# A nanobody against a YciI family protein

We begin with a nanobody that sits against a mostly helical patch of its target, a YciI family protein from the Acinetobacter calcoaceticus/baumannii complex. Every structure and binding outcome here is computed, not measured.

Target sequence: MYVINLTYNKPMSEVNALFDVHIEWVQKYLDNGIFIAAGSKSPRNGGVILTKSIPSEELDQILMEDPYQQVADYLVINVDITLVNEGFSELNRI

Starting nanobody: QVQLQESGGGLVQAGGSLRLSCAASGSFTGPYTMGWYRQAPGKQREFVAISTSSVSYEAGSVKGRFTISRDNAKNTVYLQMNSLEPEDTAVYYCNVFYNKKQYWGQGTQVTVSA

Predicted complex (target, then binder):
């Protein structure tokens, strides 16, 4: 599983200008099953995206499609999920 | 360094069309993004369209009327503007994002008369 941390590096006016097209990109990959979940951070200085395990080159191409490339820094964490709550067993194989 | 040259602006009647072009000078050794922003008098600059590495996005206010396209061999981005309305009157700016830097053109005026 990848945990993708976005941190805004531009004023919120520039971030907000691209919000709708950034959500278009997020929704595309939620719909095709590559993204598991996405949300805003609290406090709102960025967002987090959870993805299935995919080849790193494929992830890089997907991230390069994001309109937020010009307003955010990306930190990518590759997590091997081995301990899960009984109600979330599908995470164990992501 | 990246330098940008916009062209294709002008005066057009409502319902008309224009095609903007922006040629980027420079050597691109990796992914870069090209796009269009606009600023009407007394308003903030607003997003119009962006072409990322392989995907295009248009702002909701222009979706279906404006289409961004890109010729990577020429490092040129285009904005096809159809069904123009007086509210589209603005200075249109080309934008490039490359190696964590933003580059802006000087702008081209688009004026849509009723």
């Amino acid at each position: 599983m990848y945990v993708i941390n976005l941190t805004y590096n531009k004023p919120m006016s520039e971030v907000n200008a691209l919000f709708d097209v950034h959500i278009e990109w997020v929704q595309k990959y939620l719909d095709n099953g590559i993204f598991i979940a996405a949300g805003s951070k609290s406090p709102r200085n960025g967002g987090v995206i959870l993805t299935k395990s995919i080849p790193s080159e494929e992830l890089d191409q997907i991230l390069m499609e994001d309109p937020y490339q010009q307003v955010a820094d990306y930190l990518v964490i590759n997590v091997d999920i081995t301990l899960v709550n009984e109600g979330f067993s599908e995470l164990n194989r992501i | 360094q990246v330098q940008l040259q916009e062209s294709g602006g002008g005066l057009v009647q409502a319902g008309g069309s224009l095609r903007l072009s922006c040629a980027a000078s420079g050597s691109f050794t990796g992914p870069y993004t090209m796009g269009w922003y606009r600023q009407a008098p007394g308003k903030q600059r607003e997003f119009v369209a962006i072409s990322t590495s392989s995907v295009s996005y248009e702002a909701g206010s222009v979706k279906g009327r404006f289409t961004i396209s890109r010729d990577n061999a020429k490092n040129t981005v285009y904005l096809q503007m159809n069904s123009l309305e007086p509210e589209d009157t603005a200075v249109y700016y080309c934008n490039v994002f490359y190696n964590k830097k933003q580059y802006w053109g000087q702008g081209t005026q688009v004026t849509v008369s009723a």

Numbering runs sequentially along each chain, with no antibody scheme. From CDR2, Y57 lies against the target's V21, E24, W25 and P67 and hydrogen bonds to the backbone of E65, while the binder's T52 and V55 rest on that same glutamate. In CDR1, P31 meets the target's M64. In CDR3, F97 covers the target's Q69 and Q70, and Q102 hydrogen bonds to Q70.

The framework takes part too: F47 lies on the target's A17, L18 and V21, Y37 hydrogen bonds to its Q70, and K63 forms a salt bridge with its E24. We compare each mutant with the baseline, the best design so far.

## Q102L

With Q102L in CDR3, the nanobody is expected to be a stronger binder. The glutamine's hydrogen bond to the target's Q70 is gone, and leucine only grazes that residue, so the contacts don't explain the gain. Perhaps the bond was worth little, since water competes for such polar groups. This mutant becomes the baseline.

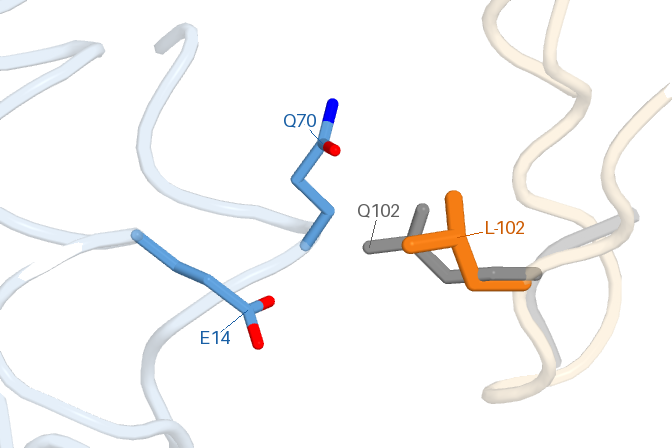
Q102L near the target's E14 and Q70, with the old side chain gray, the new one orange and target residues blue. Each close-up shows one of several predicted models, with close polar atoms joined by dashes; a bond that most other predictions lack is treated as absent in the text.

## I50L/T52I

The CDR2 pair I50L/T52I is also expected to give a stronger binder. I50 only brushed the target's P67 and Q70, whereas leucine settles against P67. At position 52, isoleucine keeps threonine's contact with the target's E65 and extends to M64 and Q69.

Proline, methionine and the carbon stems of polar side chains all offer nonpolar surface, so closer packing is a plausible reason. We can't divide the credit, and both substitutions join the baseline.

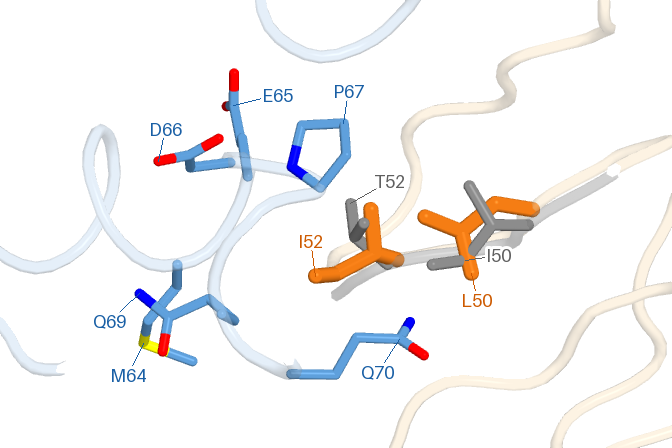
I50L/T52I with the target's M64, E65, P67, Q69 and Q70.

## T33E

T33E, in CDR1, is expected to make a weaker binder. Threonine lightly touched the target's Q70. Glutamate skims M64, Q69 and Q70 without a firm interaction, and the binder's I52 loses its contact with Q69. A charge with no partner may be costly here. We keep threonine.

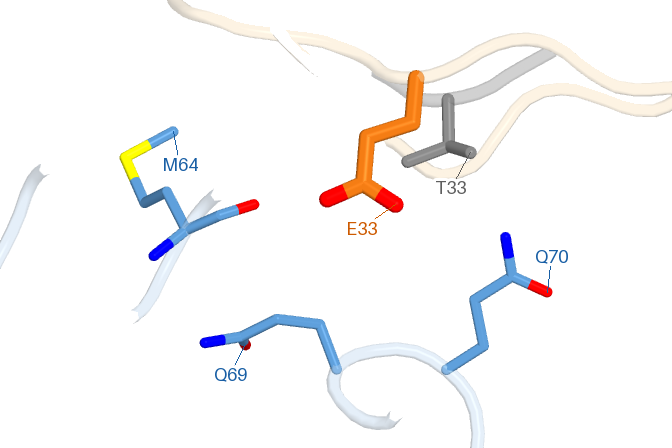
T33E beside the target's M64, Q69 and Q70.

## L102I

L102I is expected to bind about as well as the baseline. Leucine grazed the target's Q70, and isoleucine does the same while also brushing K10 and E14. With such light contact, the branching of the side chain seems to matter little. Leucine stays.

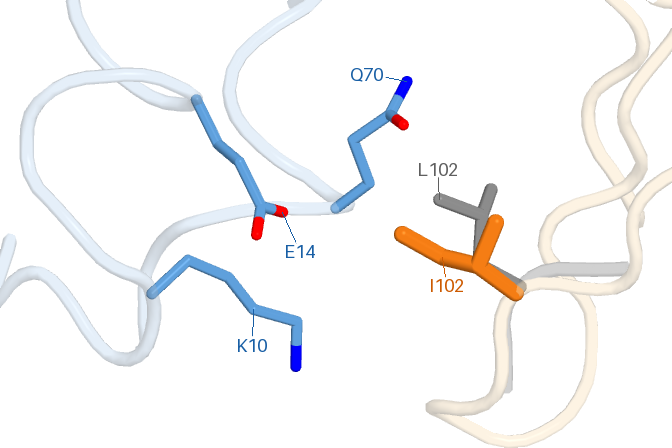
L102I with the target's K10, E14 and Q70.

## Y57I/N95D

For Y57I/N95D, we expect a much weaker binder. The model finds no reliable placement, so there are no new contacts to read. Isoleucine removes the ring that lay on the target's V21, W25 and P67, along with the hydrogen bond to its E65 backbone. In CDR3, aspartate adds a charge where N95 brushed the target's Q70. Either could be responsible, and neither is kept.

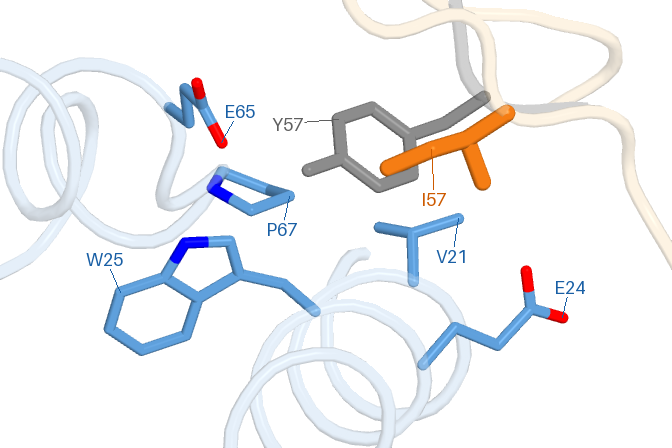
Y57I with the target's V21, E24, W25, E65 and P67.

## I52S/F97T

I52S/F97T is likewise expected to be a far weaker binder, again without a trustworthy pose. I52 covered the target's M64, E65 and Q69, and F97 covered its Q69 and Q70. Small polar replacements probably leave too little to pack with, though we can't tell which matters more. The baseline stands.

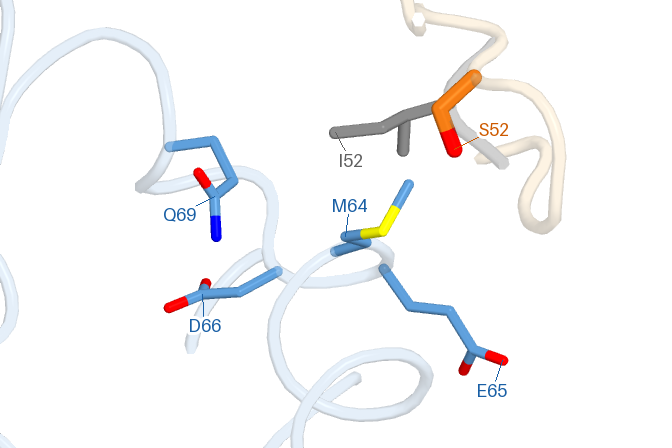
I52S, with the mutant laid onto the earlier design's pose, near the target's M64, E65, D66 and Q69.

## F97L

F97L alone is expected to yield a much weaker binder. Leucine still lies on the target's Q69 and Q70, and Q70 even gains packing from the binder's L50 and a hydrogen bond from its N95. Meanwhile, the binder's I52 loses Q69. A flat aromatic ring may cover these glutamines better than a branched chain can. We keep phenylalanine.

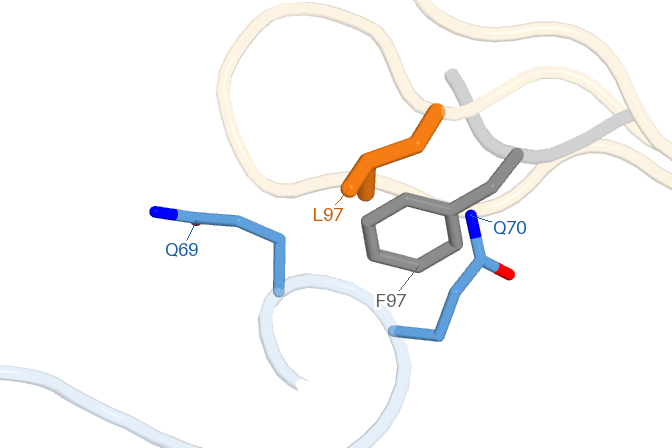
F97L against the target's Q69 and Q70.

## V55I/F97L

Combining V55I in CDR2 with F97L, we expect a weaker binder than the baseline. I55 rests on the target's E65 as valine did, while L97 holds Q69 but no longer packs on Q70.

The binder's Y37 and Q44 gain hydrogen bonds to the target's Q70 and S13, respectively, and its L50 reaches Q70. However, I52 loses the target's Q69, and Y57 loses its W25. The drop is smaller than with F97L alone, but V55I doesn't make up for the missing ring. Neither goes forward.

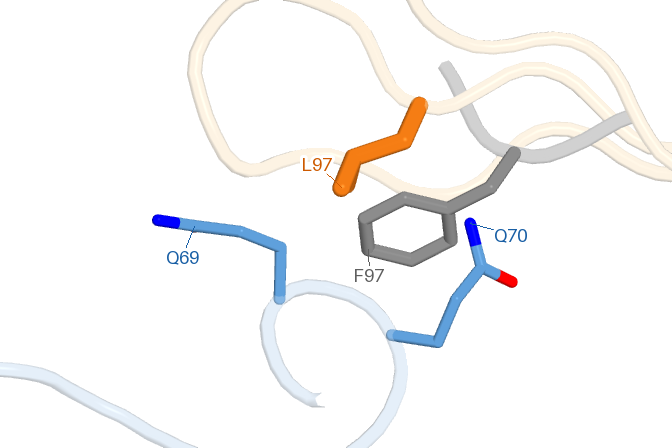
F97L, from the double mutant, with the target's Q69 and Q70.

## T33S/E58Y

The T33S/E58Y mutant is expected to be a stronger binder. Serine gives up threonine's faint touch on the target's Q70 and has no steady contact. In CDR2, tyrosine grazes the target's V21, just as glutamate did.

These contacts don't account for the gain. Removing a negative charge near an acidic patch of the target might help, but that is a guess, and neither substitution is tested alone. Both enter the baseline.

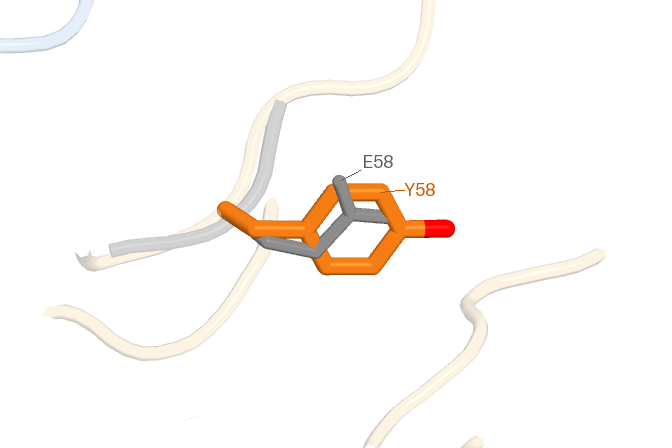
E58Y, with no target residue close enough to be drawn.

## S53R/Y58N

A much weaker binder is expected from S53R/Y58N, both in CDR2. S53 sat against the target's M64 and E65. Arginine keeps only M64 and forms no salt bridge, despite the nearby glutamate. N58 brushes the target's V21 as tyrosine did, and the binder's I52 loses Q69. Arginine may be too bulky here, although the change at 58 could contribute. We set both aside.

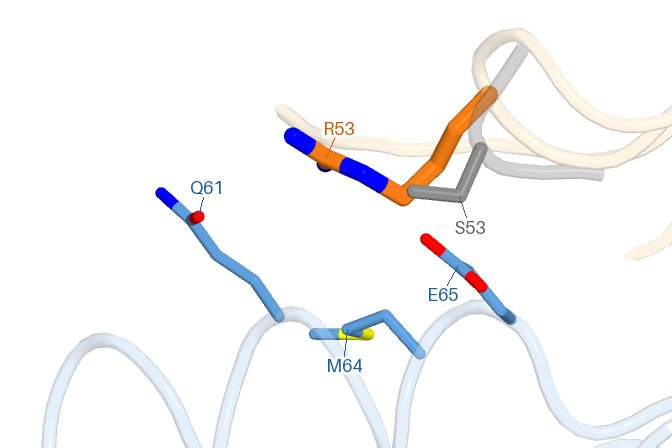
S53R near the target's Q61, M64 and E65.

## Y57W/K100D

With Y57W/K100D, we again expect a far weaker binder. Tryptophan leaves all of tyrosine's partners and lands on the target's Q69. In CDR3, K100 grazed the target's D73, whereas aspartate packs against and hydrogen bonds to its N32. The binder's P31 and F47 lose the target's M64 and A17, respectively.

This looks like a shifted pose, perhaps caused by the larger ring, the reversed charge or both. The baseline is unchanged.

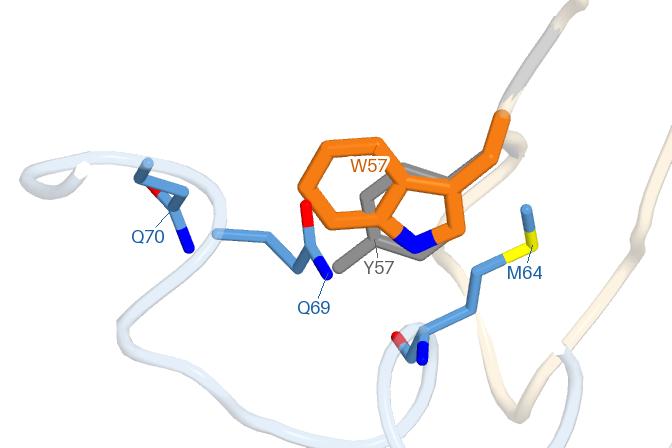
Y57W, with the old binder laid onto the new pose, near the target's M64, Q69 and Q70.

## Y57F

Y57F is expected to be a weaker binder. Phenylalanine preserves the packing on the target's V21, E24, W25 and P67, but without a hydroxyl it loses the hydrogen bond to the E65 backbone. This is a clean comparison, and it suggests that the bond contributes. Tyrosine stays.

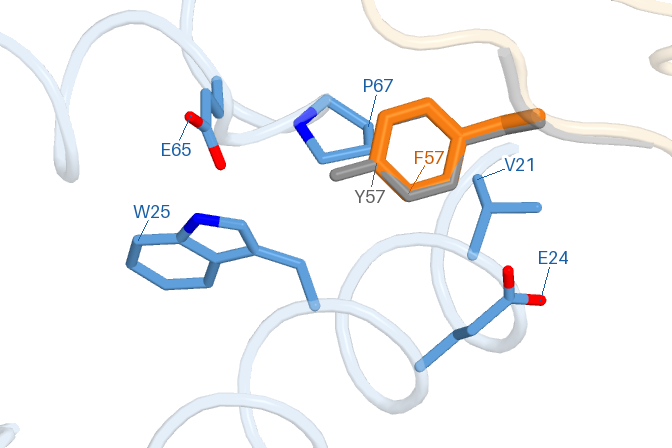
Y57F among the target's V21, E24, W25, E65 and P67.

## P31I/L50Q

For P31I/L50Q, the expectation is a much weaker binder. Isoleucine meets the target's M64 as proline did, but glutamine only skims P67 and Q70, where leucine packed on P67. The binder's I52 loses the target's Q69, and S53 loses M64 and E65. A polar amide may suit this spot poorly, and losing proline could also loosen CDR1. We keep neither.

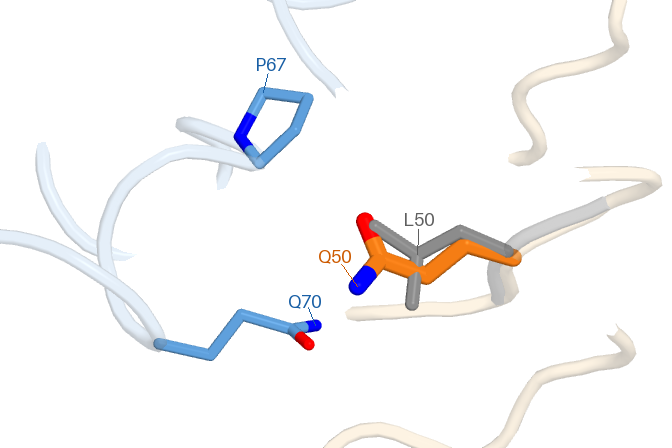
L50Q beside the target's P67 and Q70.

## L50T

L50T on its own is expected to give a weaker binder. Threonine makes no steady contact, and the binder's I52 takes over the target's P67 while letting go of Q69. The binder's S53 again loses M64 and E65. Leucine's nonpolar reach seems both to cover P67 and to keep its CDR2 neighbors in place, so it remains.

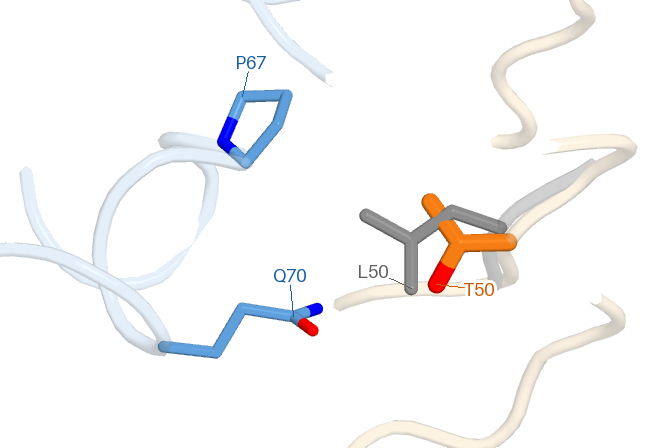
L50T with the target's P67 and Q70.

## F97L with S33 and Y58 in place

On the present baseline, F97L is expected to be a weaker binder, though the drop is smaller than when it was first tried alone. Leucine retains the target's Q69 and Q70, and Q70 gains hydrogen bonds from the binder's Y37 and N95, plus packing from L102. Once more, added contacts don't appear to replace the ring, and we retain F97.

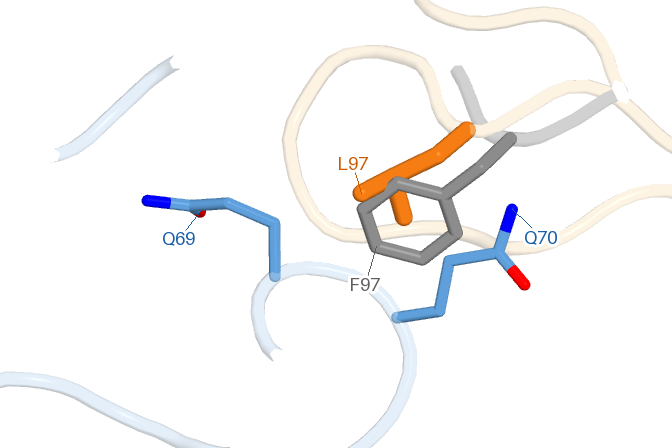
F97L next to the target's Q69 and Q70.

## I52S/Y57N

We expect I52S/Y57N to be a far weaker binder, and the model cannot place it with confidence. Serine replaces the side chain spanning the target's M64, E65 and Q69, while asparagine replaces the ring on its V21, E24, W25 and P67. Together they probably strip too much packing surface from CDR2. Both are dropped.

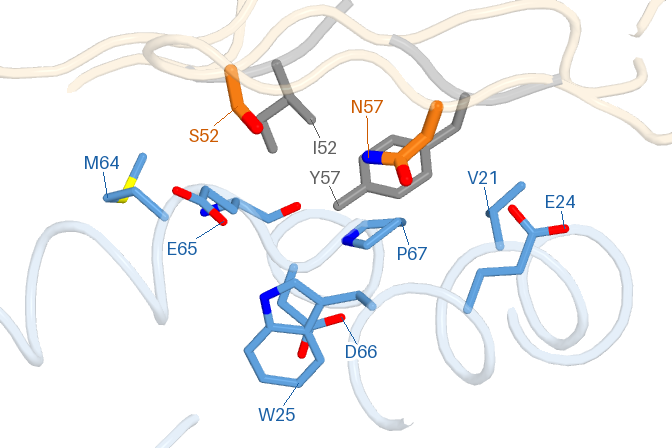
I52S/Y57N with the target's V21, E24, W25, M64, E65 and P67.

## Y57S

Y57S by itself is expected to make a much weaker binder. Of tyrosine's partners on the target, serine keeps only V21, and the backbone hydrogen bond is gone. The binder's I52 loses Q69, and S53 loses M64 and E65. Since the drop exceeds that of Y57F, the ring appears to matter in its own right, perhaps by steadying the loop. We keep tyrosine.

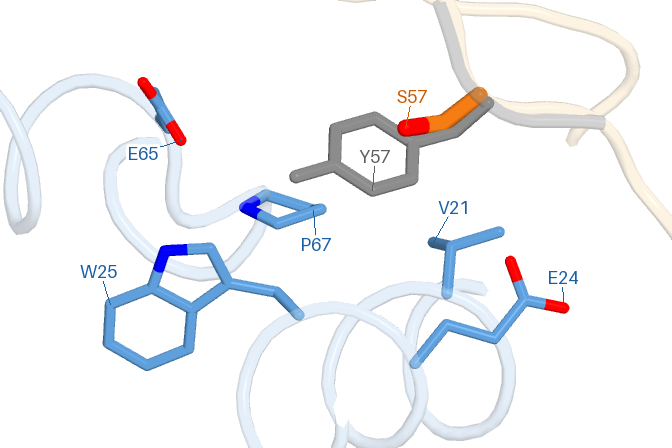
Y57S with the target's V21, E24, W25, E65 and P67.

## The resulting design

The best design overall carries T33S/I50L/T52I/E58Y/Q102L. It is expected to be a much stronger binder than the starting nanobody, and its interface is modelled with confidence.

Final nanobody: QVQLQESGGGLVQAGGSLRLSCAASGSFTGPYSMGWYRQAPGKQREFVALSISSVSYYAGSVKGRFTISRDNAKNTVYLQMNSLEPEDTAVYYCNVFYNKKLYWGQGTQVTVSA

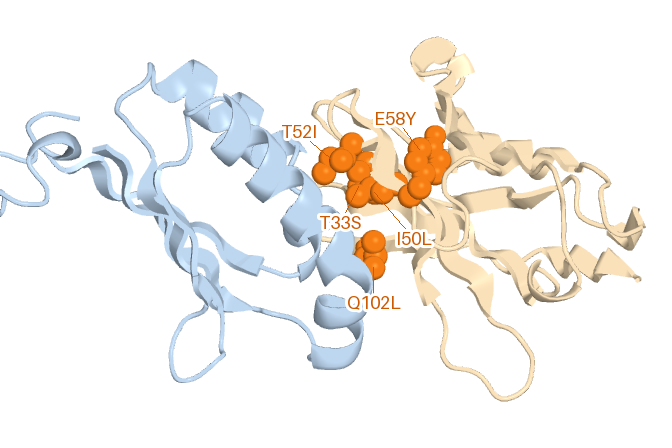
The whole final complex, with the target pale blue, the binder pale orange and side chains that differ from the start as orange spheres.

## What this target wants

The predictions favor tyrosine at binder position 57, with a ring for the target's V21, E24, W25 and P67 and a hydroxyl for its E65 backbone. At 97, they prefer phenylalanine to leucine over the target's Q69 and Q70. They also favor the nonpolar pair L50 and I52, covering the target's P67, M64, E65 and Q69.

The binder's P31, small S53 and V55 complete the packing on M64 and E65. Its framework residues F47 and K63 supply nonpolar contact and a salt bridge, though neither is varied here. At the margins, leucine or isoleucine suits 102, and S33 with Y58 is favored as a pair.

The predictions argue against replacing Y57 or F97, putting a polar side chain at 50 or placing glutamate at 33. Serine at 52 and arginine at 53 also look unfavorable, though each appears only alongside another substitution. Extra hydrogen bonds to the target's Q70 are a poor guide, as the favored designs here rely mainly on well-fitted packing.